Mutational analysis of a nanobody designed against HypC

Target, hydrogenase maturation factor HypC from Pseudomonadota: MCLAVPARVTDLLPDAMARVDVGGIGKTVSVALVEDLAVGDYVILHVGHALARLDPEEAEKTLALIQEMADLGAEEAAAGEPGAS

Starting nanobody (VHH): QVQLVESGGGLVQAGGSLRLSCAASGFTISTYDAAWYRQAPGKEREWVAAILVIGGETRYADSVKGRFTISRDNAKNTVYLQMNSLKPEDTAVYYCNVDEFTEDYLGPEYWGQGTQVTVSA

The site spans several HypC strands and adjoining loops. In the nanobody framework, Trp47 rests on target Leu13, Pro14 and Met17, Tyr37 meets target Arg19 and Thr28, and Tyr60 and Lys65 engage target Asp15. CDR2 reaches target Asp15, Met17, Val47 and His49, while CDR3 covers target Arg19, Lys27, Thr28 and Leu45 through Gly48.

All structures and binding outcomes described here are computational predictions, not measurements. Numbering is sequential along each chain and follows no antibody scheme. Mutations are always in the nanobody, and each variant is built on and compared with the reference, the best design up to that point.

1. R59N replaces a CDR2 arginine that hydrogen-bonds to the backbone of target Asp15 and lies against Asp15 and Met17. Predicted affinity decreases. No reliable pose is obtained, but asparagine may offer too little surface to maintain this packing.

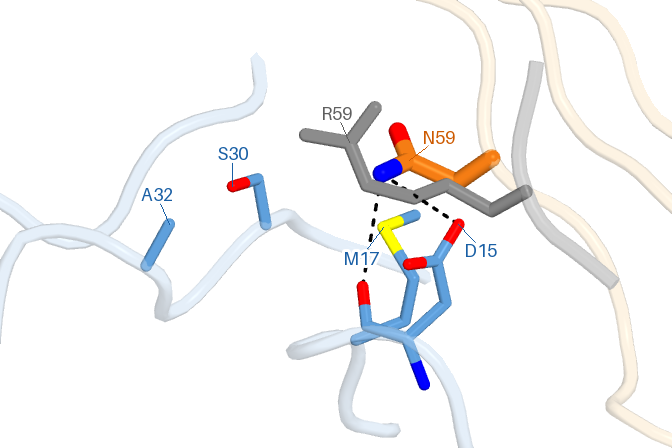
R59N near target Asp15, Met17 and Ser30, with the old side chain in gray, the new one in orange and target residues in blue. Here and below, any dashes link polar atoms that lie close in one sampled model; the text counts only contacts that most of the models share.

2. R59N+N97L+L106I combines the same exchange beside target Asp15 with two CDR3 mutations. Asn97 lightly contacts target Arg19 and Thr28, and Leu106 grazes target Val5, Val22, Gly23 and Ile25. The calculation disfavors this variant. Its placement is uncertain, and R59N, unfavorable alone, could account for the loss.

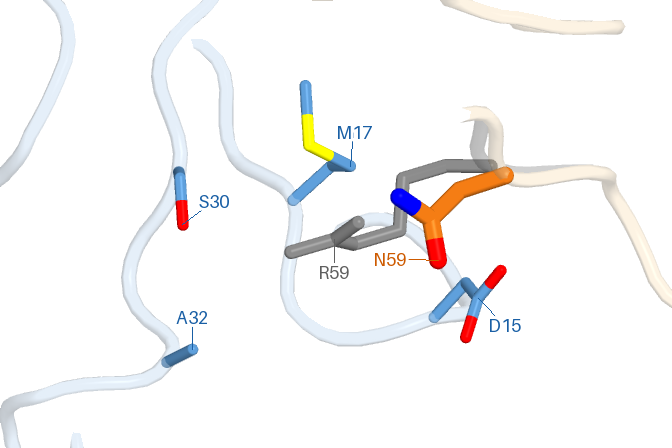
R59N with target Asp15, Met17 and Ser30, the variant superimposed on the reference pose.

3. L52P+F101Y+P108A alters CDR2 Leu52, in marginal contact with target Met17 and Ser30, and two CDR3 residues: Phe101, which rests on target Val47, and Pro108, which brushes target Lys27. The predicted effect is negative. The new contacts cannot be assigned. Adding one proline and removing another may reshape both loops, although no mutation is isolated.

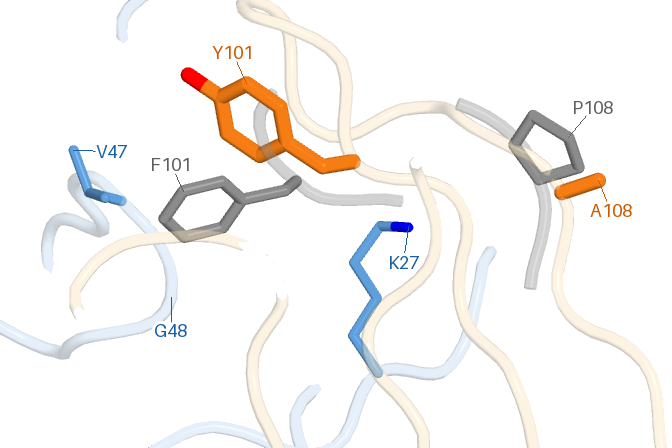
F101Y and P108A beside target Lys27, Val47 and Gly48.

4. F101A removes the CDR3 aromatic ring that lies on target Val47. Predicted affinity increases, and this variant becomes the reference. Ala101 retains only a glancing contact with Val47, so direct packing does not explain the gain. A small side chain may let the loop settle more easily.

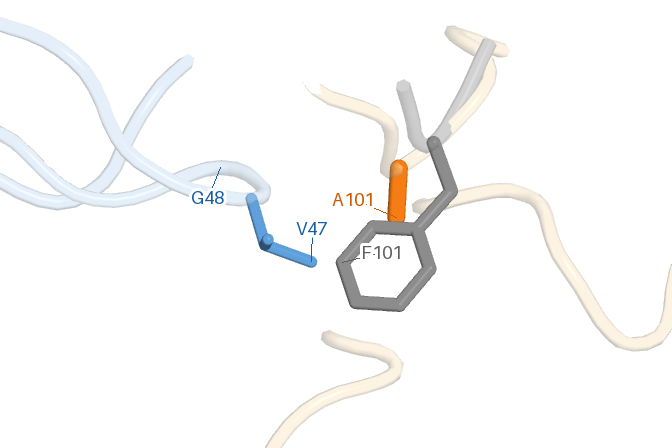
F101A beside target Val47 and Gly48.

5. E109R reverses the charge of a CDR3 glutamate that forms a salt bridge with target Arg19 and sits against target Gly26. Predicted affinity decreases sharply. No dependable pose emerges, probably because an attractive ion pair gives way to repulsion between arginines.

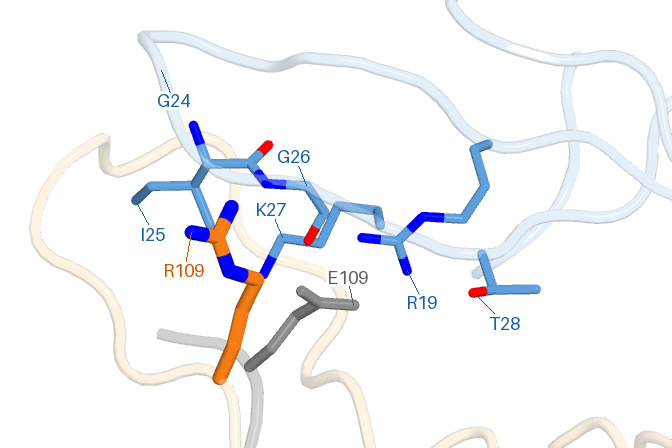
E109R overlaid on the reference pose, with target Arg19, Gly26 and Lys27.

6. D33V+L52Y+E109N changes CDR1 Asp33, which skims target Val47 and Gly48; Leu52, loosely touching target Met17, Ser30 and His49; and Glu109, the partner of target Arg19. The combination is strongly disfavored by the calculation and cannot be placed reliably. Loss of the salt bridge is a plausible contributor, as is crowding by tyrosine.

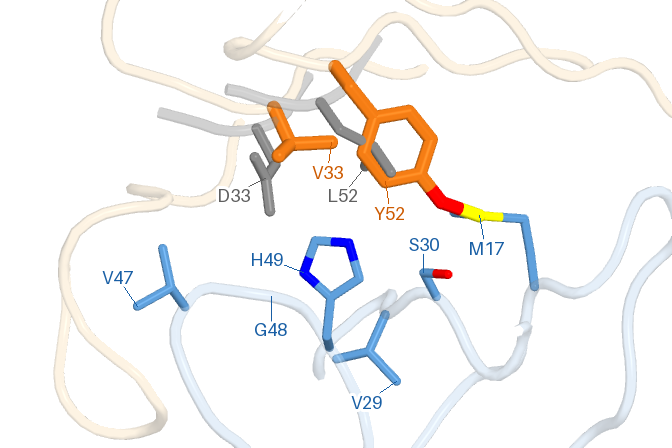
L52Y and D33V among target Met17, Ser30, Val47, Gly48 and His49.

7. D99E lengthens a CDR3 aspartate that lies against target Lys27, pairs with its charge and hydrogen-bonds to the backbone of target Thr28. Predicted affinity decreases, and the bound geometry is unclear. Since the charge is conserved, these interactions probably depend on the shorter reach of aspartate.

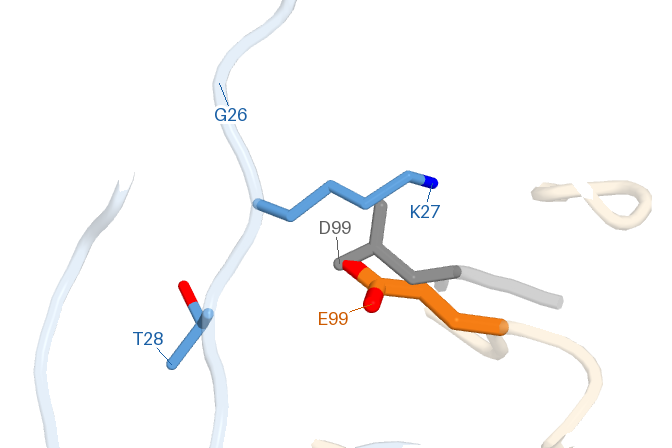
D99E next to target Gly26, Lys27 and Thr28.

8. A50E introduces glutamate at a CDR2 position that just reaches target Met17. The predicted effect is strongly negative. There is no trustworthy pose to inspect, but a larger, charged group beside methionine would likely be crowded and lose hydration without compensation.

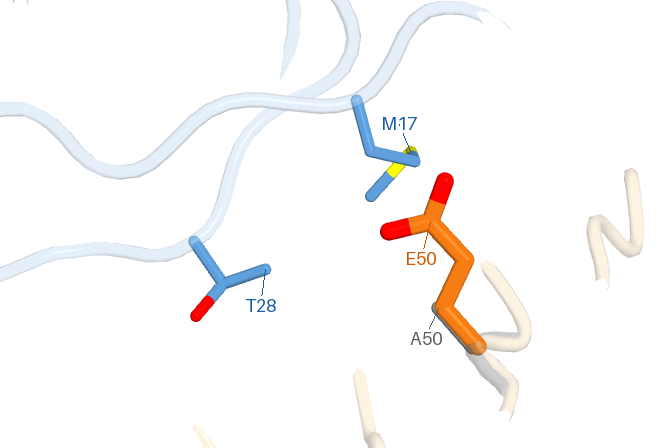
A50E superimposed on the reference pose, with target Met17 and Thr28.

9. R59H exchanges the arginine that, in the current reference, hydrogen-bonds to target Ser30 and the Asp15 and Ala16 backbone while covering Asp15 and Met17. The calculation favors the variant, making F101A+R59H the reference. His59 preserves the packing and hydrogen-bonds to both the backbone and side chain of Asp15. Elsewhere, hydrogen bonds appear between the nanobody Glu100 backbone and target Lys27, and between nanobody Glu109 and the target Gly26 backbone. The imidazole ring may combine suitable polar geometry with a packing surface that asparagine lacks.

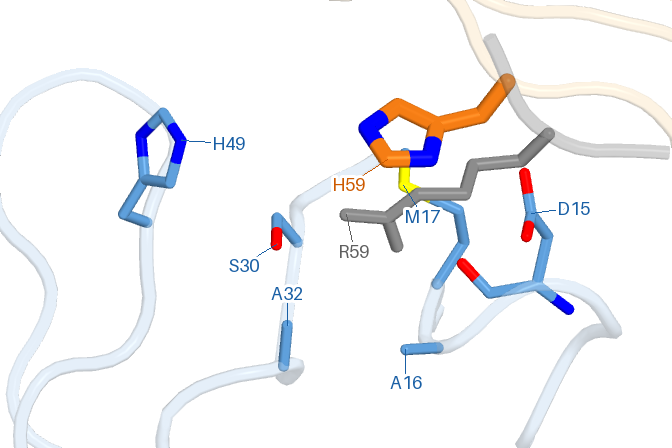
R59H with target Asp15, Ala16, Met17 and Ser30.

10. D104S removes a CDR3 charge that has no persistent contact with HypC. Predicted affinity is essentially unchanged, and the reference stands. Serine likewise finds no stable partner, consistent with a side chain that contributes little in this loop arrangement.

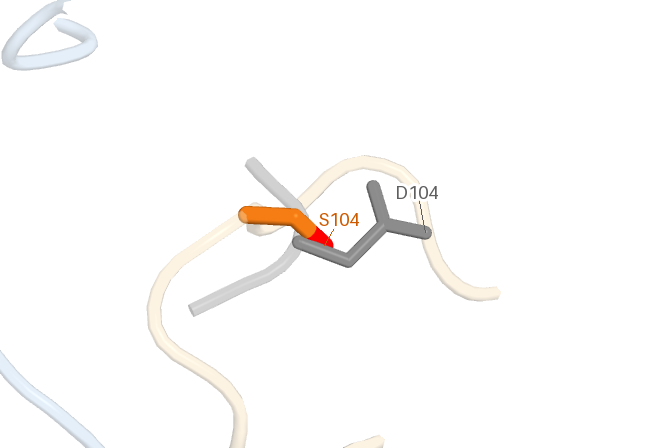
D104S, with no target residue near enough to be drawn.

11. L52M places a longer, flexible side chain where leucine grazes target Met17, Thr28, Ser30, Gly48 and His49. The predicted effect is about neutral, so the mutation is not retained. Met52 fits more closely against Met17 and Gly48, but the cost of ordering methionine may offset that packing.

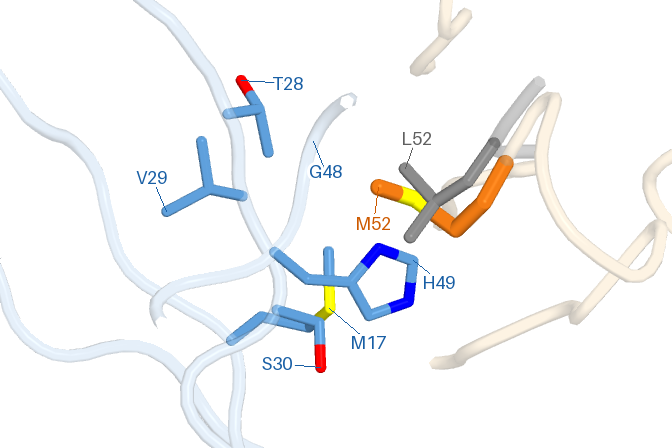
L52M among target Met17, Thr28, Ser30, Gly48 and His49.

12. D33G+Y105I+L106N alters Asp33, now at the edge of target Thr28 and Gly48, along with CDR3 Tyr105 and Leu106, which in this reference lie on target Val5 and Ile25, respectively. A large decrease in predicted affinity follows, with no well-defined pose. Polar asparagine may suit the hydrophobic Ile25 surface poorly, though the other mutations could matter as much.

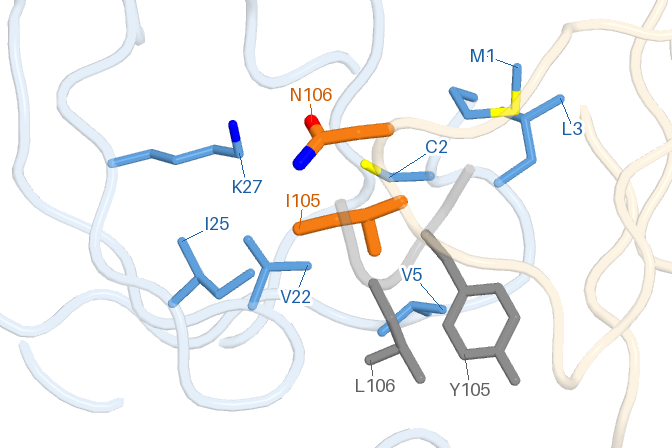
Y105I and L106N near target Val5, Val22, Ile25 and Lys27.

13. D99R+E100W+G107H changes the CDR3 residues around target Lys27. Asp99 contacts this lysine and the target Thr28 backbone, Glu100 hydrogen-bonds to the lysine through its own backbone, and Gly107 lightly touches it and target Ile25. The calculation strongly disfavors the variant and leaves its contacts unresolved. Positive charge near Lys27 and added bulk are both possible causes.

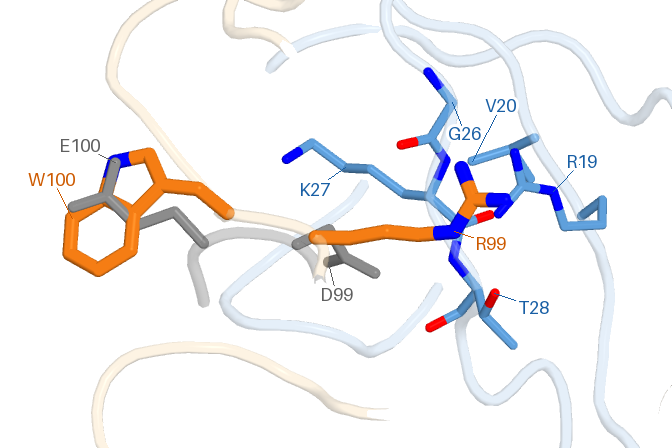
D99R and E100W overlaid on the reference pose, with target Arg19, Lys27 and Thr28.

14. N97D adds a negative charge where asparagine makes slight contact with target Arg19 and Thr28. Predicted affinity stays about the same, and the reference is kept. Asp97 forms a salt bridge with Arg19, and nanobody Ala35 gains contact with Thr28. The cost of desolvating the carboxylate may cancel these gains.

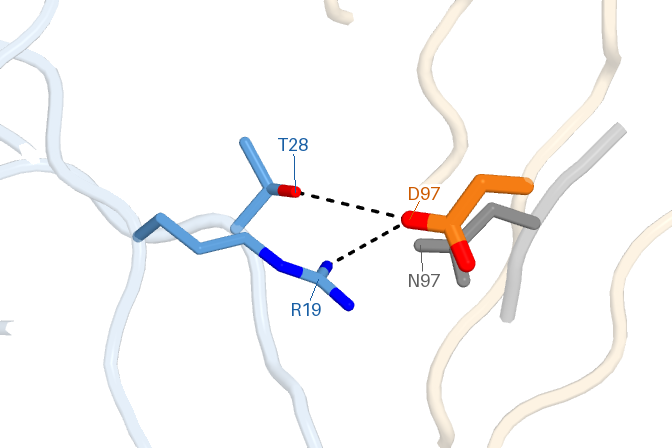
N97D beside target Arg19 and Thr28.

15. L52A truncates the leucine that loosely contacts target Met17, Thr28, Ser30, Gly48 and His49. Predicted affinity decreases greatly, and the complex is no longer modelled with confidence. Given that methionine is tolerated, position 52 probably supplies hydrophobic volume that fills the interface or supports CDR2, a role its light contacts understate.

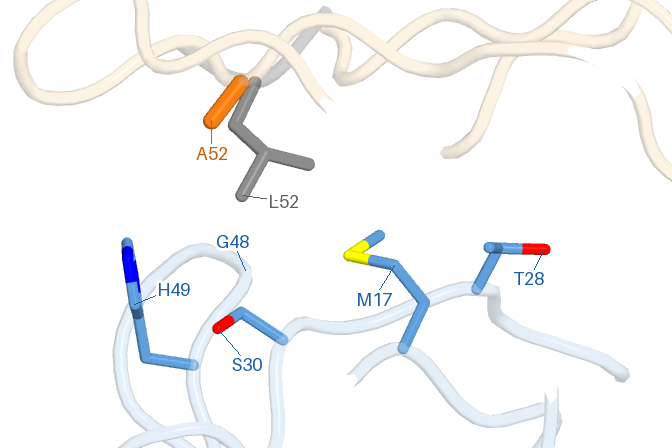
L52A with target Met17, Thr28, Ser30, Gly48 and His49.

16. I54L+D104S+Y105G changes CDR2 Ile54, seated on target Val47 and His49; Asp104, which lacks a stable partner; and Tyr105, which rests on target Val5. Predicted affinity increases greatly, and the variant becomes the reference. Leu54 keeps the same partners, Ser104 forms a main-chain hydrogen bond with the Val5 backbone, and Gly105 only brushes target Val22, Lys27 and Leu45. Nanobody Leu52 now packs against target His49, while nanobody Ala101 and Thr102 engage target Val47 through packing and backbone pairing, respectively. Glycine may free CDR3 to lay its main chain along HypC. D104S alone is neutral, which suggests that I54L, Y105G or their combination with it is needed, but their shares cannot be separated.

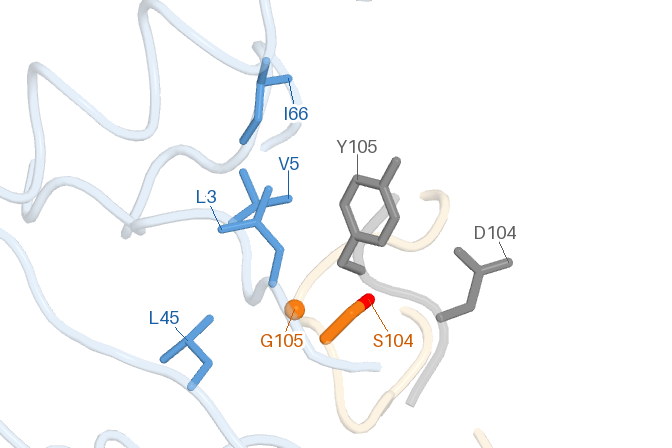
Y105G and D104S near target Leu3, Val5, Leu45 and Ile66.

The best design overall is I54L+R59H+F101A+D104S+Y105G. Its predicted affinity is far above that of the starting nanobody, and its interface is modelled with confidence.

Final sequence: QVQLVESGGGLVQAGGSLRLSCAASGFTISTYDAAWYRQAPGKEREWVAAILVLGGETHYADSVKGRFTISRDNAKNTVYLQMNSLKPEDTAVYYCNVDEATESGLGPEYWGQGTQVTVSA

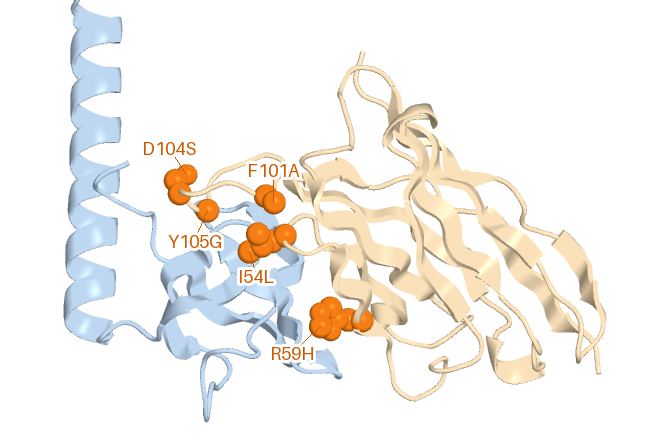
The final complex, with HypC in pale blue, the nanobody in pale orange and side chains that differ from the start as orange spheres.

The predictions favor a binder that combines hydrophobic packing, well-placed acidic residues and main-chain hydrogen bonds. In the framework, Trp47 covers target Leu13, Pro14 and Met17, Tyr37 meets target Arg19 and Thr28, and Tyr60 and Lys65 hold target Asp15, although none of these is tested by mutation. In CDR2, the preferred residues are histidine at 59 beside target Asp15, a small residue at 50, and leucine or methionine at 52, with an aliphatic residue at 54 covering target Val47 and His49. In CDR3, the calculation favors Asp99 facing target Lys27, Glu109 facing target Arg19, and alanine at 101. Ser104 and Gly105, favored together with Leu54, belong to a loop that pairs with the target backbone at Val5 and Val47 and sets hydrophobic Leu106 against Val5.

The predictions argue against positive charge at nanobody position 109, a longer acid at 99, glutamate at 50, alanine at 52 and asparagine at 59. An added contact, as with N97D or L52M, does not by itself ensure higher predicted affinity.